# Exploring a minibinder against a DUF2153 protein

The target is a DUF2153 domain-containing protein from unclassified Candidatus Bathyarchaeota.

Target sequence, possibly a single domain: MGSSTYLFQKGGVPFLGERWIKSSERILERIKRIEEVEDKDRLDYVRDIRFLLSALHRSLVGWIQWVNNPDVMARFSREELDSIAKRISEFTRSFIEYDIEATKAGIEKNLEVRRRESGEEVFYI

Starting binder sequence: EESESESEEALKILKEMLKSFRSSFKSAAKKFVEKHGDKDDESIEDVYELVELALEFYSEIIEALQ

Here is the predicted structure of the unmutated complex.
Amino acid sequence: MGSSTYLFQKGGVPFLGERWIKSSERILERIKRIEEVEDKDRLDYVRDIRFLLSALHRSLVGWIQWVNNPDVMARFSREELDSIAKRISEFTRSFIEYDIEATKAGIEKNLEVRRRESGEEVFYI
Amino acid sequence: EESESESEEALKILKEMLKSFRSSFKSAAKKFVEKHGDKDDESIEDVYELVELALEFYSEIIEALQ
């Protein structure tokens, strides 16, 4: 995220995407701090956050497929469609980055926490 | 009643799908809160913020399709 202060339009839709991107980044930062605590119960917490964010991401992808319908696209200006698509794409990228980092952190924490129990993989769907 | 009627039917289906997504997401968030609702973790506030933003997004899109 850093210096991604992209120019925006004075409308409601671009602000929705920006808020989602910021919230996703804040959750990712928080999850990284949680993973610093070697606590087995926190692995369930991170996994459940991941499932919740995945449900949100799936619904956004489904929305994009419908917006590409020509009859639906006629209801929006080209600028509105481009702005919506850009914001959803930015959220998707942030979610993918979060999902990768949460998976890596969960694997590392599982291996360290289960050293004594020789725990195996914990990877789910 | 031919192409316009089909376009309005597609929009109706899309609105119903968006309402269904919103309901399913709200249910998933409720289950998350039931399991992890202890208040000693600041990240849960970020999860709540995302839930609120997502519900607002669904509602705004549904209204825009009206």

Nothing here is measured in a laboratory: every structure and outcome is a computed prediction.

## Round 1

Problem: What does tyrosine in place of the binder's Phe32 do?

Solution: It is predicted to destabilize the complex, so the starting design remains the parent, the best design so far. Phe32, in helix 1, rests against target Tyr45, Asp48 and Ile49. An added hydroxyl may fit poorly there, though the variant cannot be placed reliably.

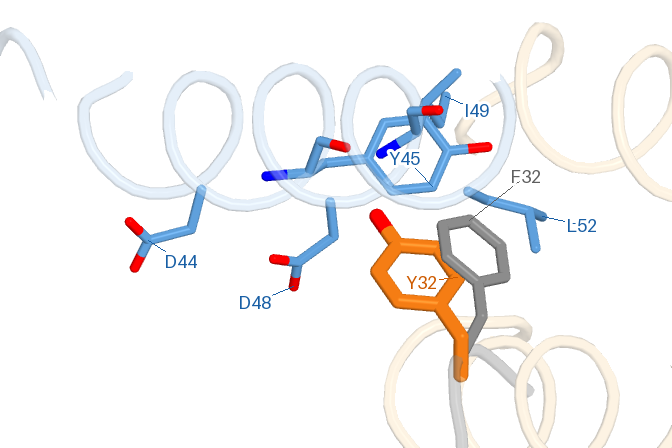
Tyrosine (orange) in place of Phe32 (gray), overlaid on the parent's pose near target Tyr45, Asp48 and Ile49 (blue). The close-ups each come from a single predicted structure, whose polar contacts are dashed; a bond that most other predictions lack is treated as absent in the text.

## Round 2

Problem: How does the binder fare with tryptophan in place of Phe32, isoleucine in place of Val47 and glycine in place of Ala54?

Solution: The calculation disfavors the trio, and the parent stays. In helix 2, Val47 touches target Ile49 and Ala54 touches target Leu56. Larger side chains might crowd Ile49, and glycine might loosen the helix, but the new arrangement is uncertain.

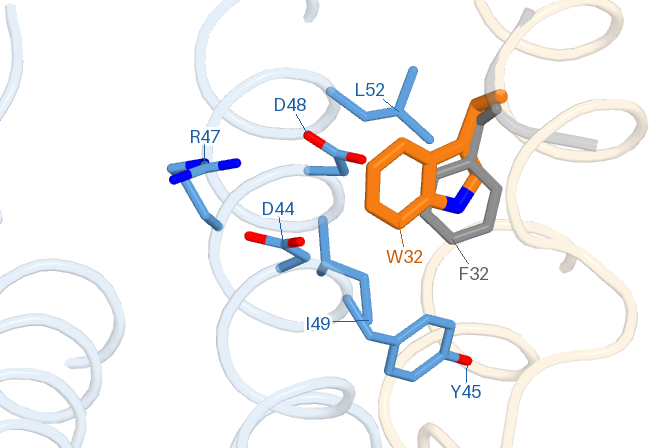
Tryptophan in place of Phe32, overlaid on the parent's pose near target Tyr45, Asp48 and Ile49.

## Round 3

Problem: What about arginine in place of Glu60 and lysine in place of Ala64, late in the binder's helix 2?

Solution: The pair is predicted to stabilize the complex and is kept. Both old residues make little contact, whereas Arg60 reaches target Phe8, and Lys64 lies against target Phe76 and forms a salt bridge with Glu80. Long, positive side chains seem to suit this aromatic and acidic patch.

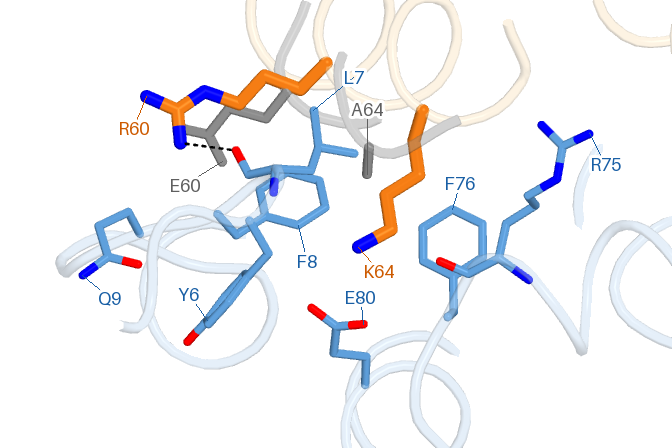
Arginine and lysine in place of Glu60 and Ala64, with target Phe8, Phe76 and Glu80.

## Round 4

Problem: What follows from isoleucine in place of the binder's Ala10 and valine in place of Ser43?

Solution: These swaps are disfavored and dropped. Ala10, in helix 1, only grazes the target, while Ser43, in helix 2, hydrogen-bonds to target Tyr45. Valine lacks the necessary hydroxyl, a possible cause, although no dependable structure emerges.

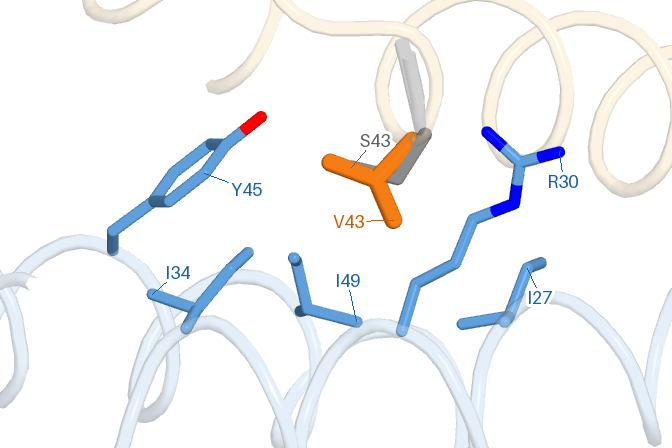
Valine in place of Ser43, with target Arg30 and Tyr45.

## Round 5

Problem: Suppose the binder has serine in place of Met17 and tryptophan in place of Asp46?

Solution: The calculation strongly disfavors this pair, leaving the parent unchanged. Met17, in helix 1, leans on target Trp66, and Asp46, in helix 2, pairs with target Arg26. The variant's placement is unclear, but it probably sacrifices hydrophobic packing along with the salt bridge.

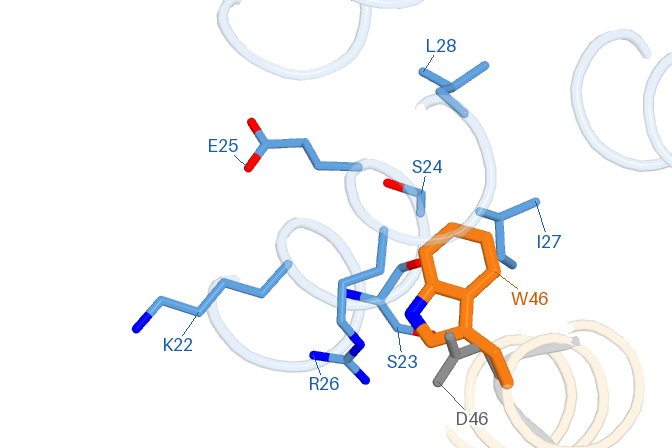
Tryptophan in place of Asp46, overlaid on the parent's pose near target Ser23, Arg26 and Ile27.

## Round 6

Problem: What about leucine in place of the binder's Met17 and glutamate in place of Asp46?

Solution: They are predicted to destabilize the complex and are discarded. Hydrophobicity and charge are preserved, so shape or reach may matter near target Trp66 or Arg26. No trustworthy model shows which.

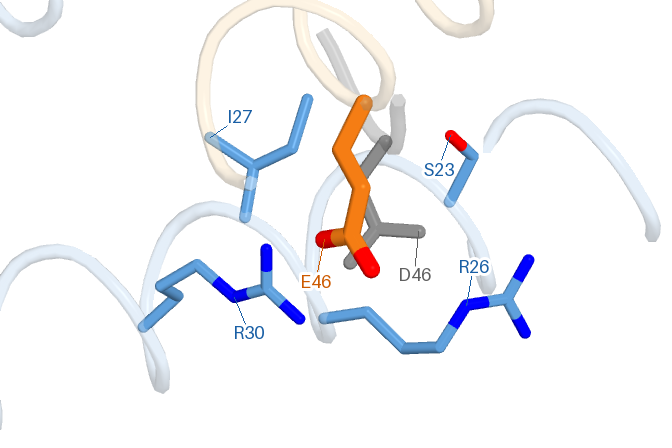
Glutamate in place of Asp46, with target Ser23, Arg26 and Ile27.

## Round 7

Problem: How does the binder respond to methionine in place of Ile13 and phenylalanine in place of both Leu14 and Tyr58?

Solution: Favored by the calculation, this becomes the parent. In helix 1, Leu14 touches only target Trp66, but Phe14 also reaches Trp63 and Val72; Met13 stays peripheral. Phe58, in helix 2, gives up a hydrogen bond to target Ser59 and gains contact with Leu56. Broader hydrophobic packing plausibly explains the joint gain.

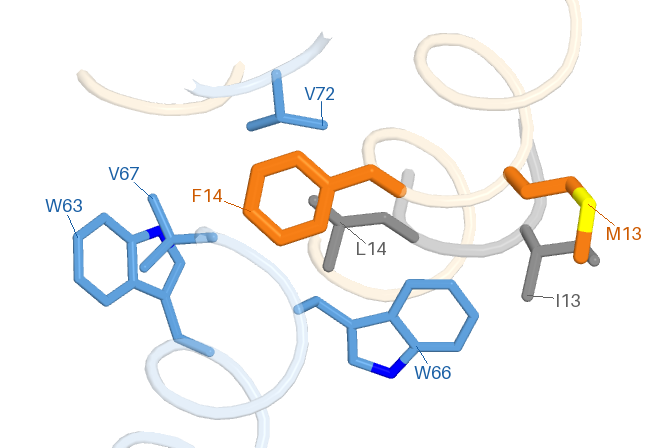
Phenylalanine and methionine in place of Leu14 and Ile13, with target Trp63, Trp66 and Val72.

## Round 8

Problem: What does glutamate in place of Leu53 do, midway along the binder's helix 2?

Solution: This swap is predicted to stabilize the complex and carries forward. Leucine touches target Leu16, Arg19 and Trp20. Glutamate keeps the last two contacts and adds a salt bridge to Arg19, suggesting that matching this charge pays.

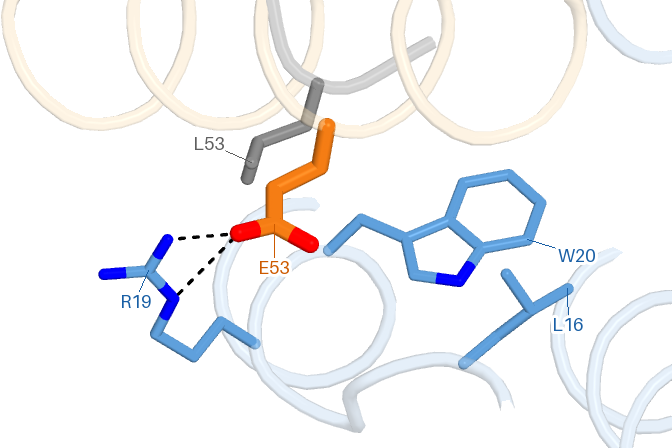
Glutamate in place of Leu53, with target Leu16, Arg19 and Trp20.

## Round 9

Problem: And valine in place of the binder's Glu49, one turn away?

Solution: Predicted stability is about the same, and the parent stands. Valine still touches target Arg19 and Ser23 but loses salt bridges to Arg19 and Arg26 and a hydrogen bond to Ser23. Neighboring acids may compensate, since binder Asp46 now hydrogen-bonds to that serine.

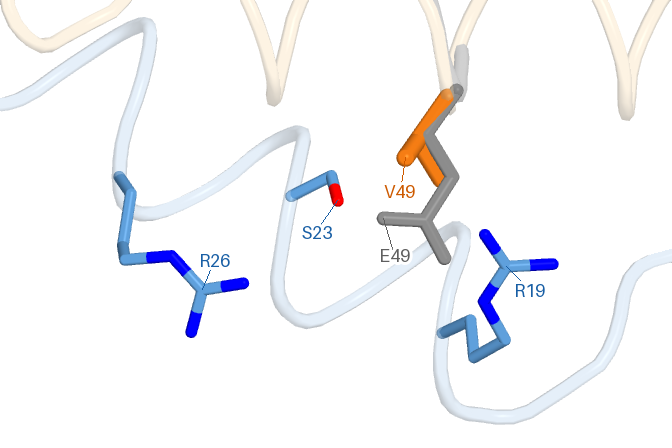
Valine in place of Glu49, with target Arg19, Ser23 and Arg26.

## Round 10

Problem: What happens with alanine in place of Asp41, in the binder's loop?

Solution: The calculation disfavors it, so aspartate stays. Asp41 forms salt bridges with target Arg30 and Arg42 and touches Tyr45, while alanine holds no lasting contact. Binder Asp40 picks up a bridge to target Arg42, apparently too little to compensate.

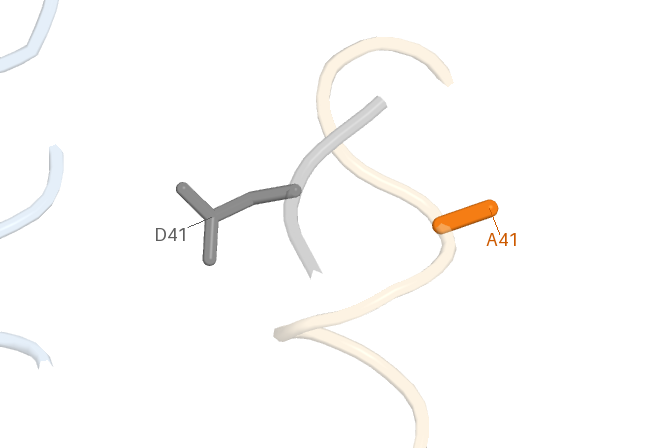
Alanine in place of Asp41, with the parent overlaid on the new pose and no target residue near enough to draw.

## Round 11

Problem: What comes of valine in place of both Leu11 and Ser43 in the binder?

Solution: The pair is predicted to destabilize the complex and is set aside. Position 11, in helix 1, shifts from target Asp71 and Val72 to Arg75. Val43 still touches target Arg30 but loses the hydrogen bond to Tyr45. That loss could also explain round 4, though neither round isolates it.

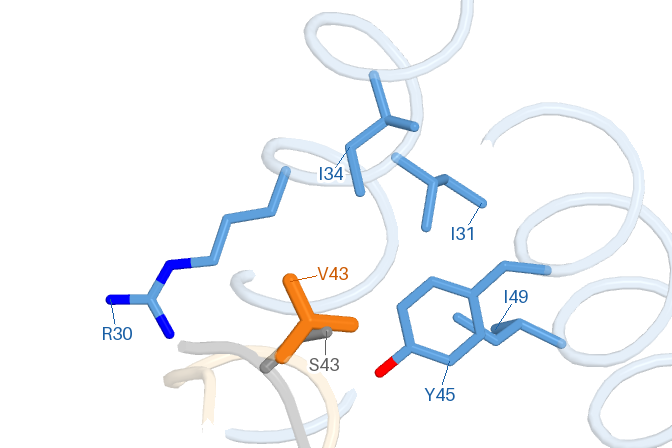
Valine in place of Ser43, with target Arg30, Ile34 and Tyr45.

## Round 12

Problem: How does the binder do with glutamate in place of Arg60, methionine in place of Ile61 and valine in place of Leu65?

Solution: The set is disfavored, and the parent holds. Position 60 trades target Leu7 and Phe15 for Leu16, Met61 loses target Trp63, and Val65 retains only a backbone hydrogen bond to target Arg75. Thinner contact along the end of helix 2 may be responsible.

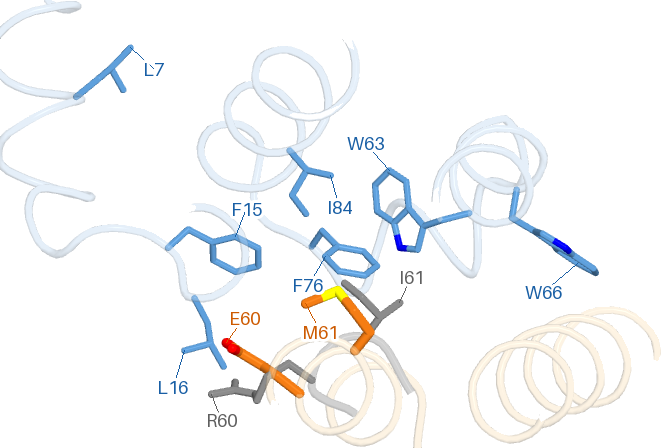
Methionine and glutamate in place of Ile61 and Arg60, with target Phe15, Leu16, Trp63 and Phe76.

## Round 13

Problem: What about alanine in place of the binder's Leu18 and serine in place of Ile61?

Solution: The calculation favors them, and both are kept. Ala18, in helix 1, lets go of target Trp63. Ile61 touches target Trp63, Phe76 and Ile84, whereas Ser61 both touches and hydrogen-bonds to Trp63. The new bond, or extra room around that ring, may outweigh the lost packing.

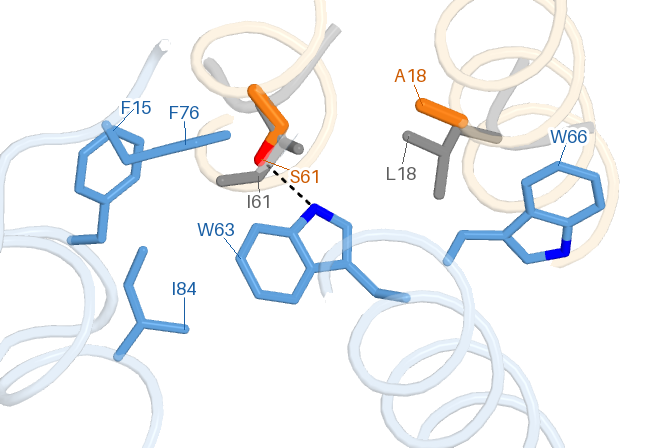
Serine and alanine in place of Ile61 and Leu18, with target Trp63, Phe76 and Ile84.

## Round 14

Problem: What if the binder carries glutamate in place of Asp41, arginine in place of Ala54 and tryptophan in place of Phe57?

Solution: This is predicted to destabilize the complex greatly and is abandoned. Ala54 sits against target Leu56, and Phe57 nestles among target Phe15, Leu16, Leu60, Trp63 and Ile84. Bulk and charge could disrupt this hydrophobic region, and Glu41 could disturb the loop's salt bridges, but the variant has no reliable placement.

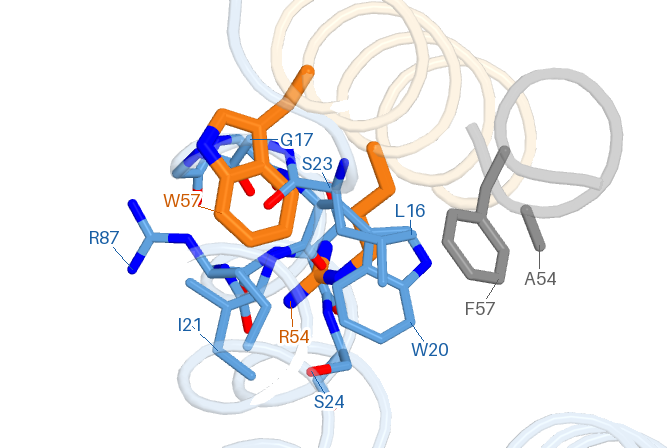
Tryptophan and arginine in place of Phe57 and Ala54, overlaid on the parent's pose near target Leu16, Arg19 and Trp20.

## Round 15

Problem: What results from valine in place of the binder's Leu11 and serine in place of Ala54?

Solution: The pair is favored and forms the new parent. Val11 keeps target Arg75 but loses Val72. Ser54 exchanges contact with target Leu56 for a hydrogen bond to Trp20. A small hydroxyl may suit that tryptophan's ring NH, though neither swap is tested alone.

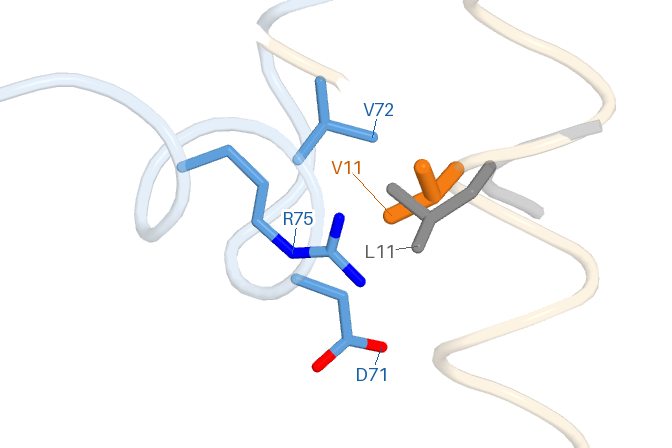
Valine in place of Leu11, with target Asp71, Val72 and Arg75.

## Round 16

Problem: What do alanine in place of Phe14 and glutamine in place of Phe21 do in the binder's helix 1?

Solution: The calculation is essentially indifferent, so the parent is retained. Ala14 loses target Trp63 and Val67. Gln21 gives up packing against target Trp63 and Trp66 but hydrogen-bonds to Trp66 and the Gly62 backbone, perhaps balancing the losses.

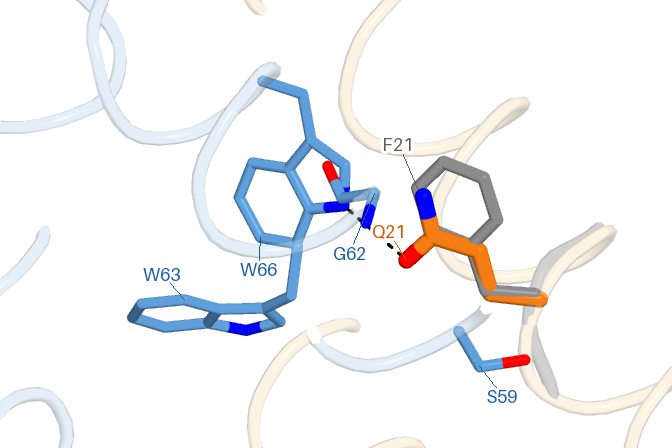
Glutamine in place of Phe21, with target Ser59, Gly62, Trp63 and Trp66.

## What this target wants

The best design comes from round 15 and is predicted to form a far more stable complex than the starting binder.

Final sequence: EESESESEEAVKMFKEMAKSFRSSFKSAAKKFVEKHGDKDDESIEDVYELVEESLEFFSRSIEKLQ

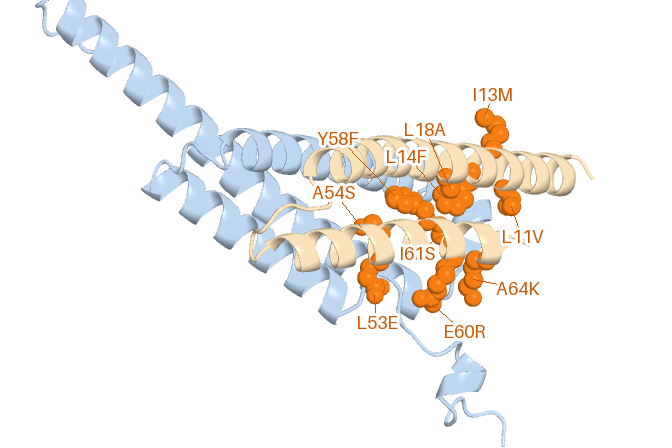
The final complex, with the target pale blue, the binder pale orange and changed side chains as orange spheres.

The predictions favor two helices with a hydrophobic face, where binder Phe32 meets target Tyr45 and Ile49, Met17 meets Trp66, and Phe57 meets Leu60 and Trp63. Binder Phe25 and Leu50 add packing but are untested. Phe14 and Phe21 cover the target's tryptophans, though an alanine and glutamine pair does about as well.

Around this face, the favored designs put acids at binder positions 41, 46 and 53, opposite target arginines; the acid at 49 appears dispensable. Serines at 43, 54 and 61 hydrogen-bond to target Tyr45, Trp20 and Trp63, respectively. Long, basic residues at 60 and 64 reach target Phe15 and Glu80.

The calculations argue against tyrosine at binder position 32 and alanine at 41. With less certainty, because the swaps come in groups, they also discourage losing the hydroxyl at 43, replacing Met17 and Asp46, and putting bulky replacements at 32, 54 or 57.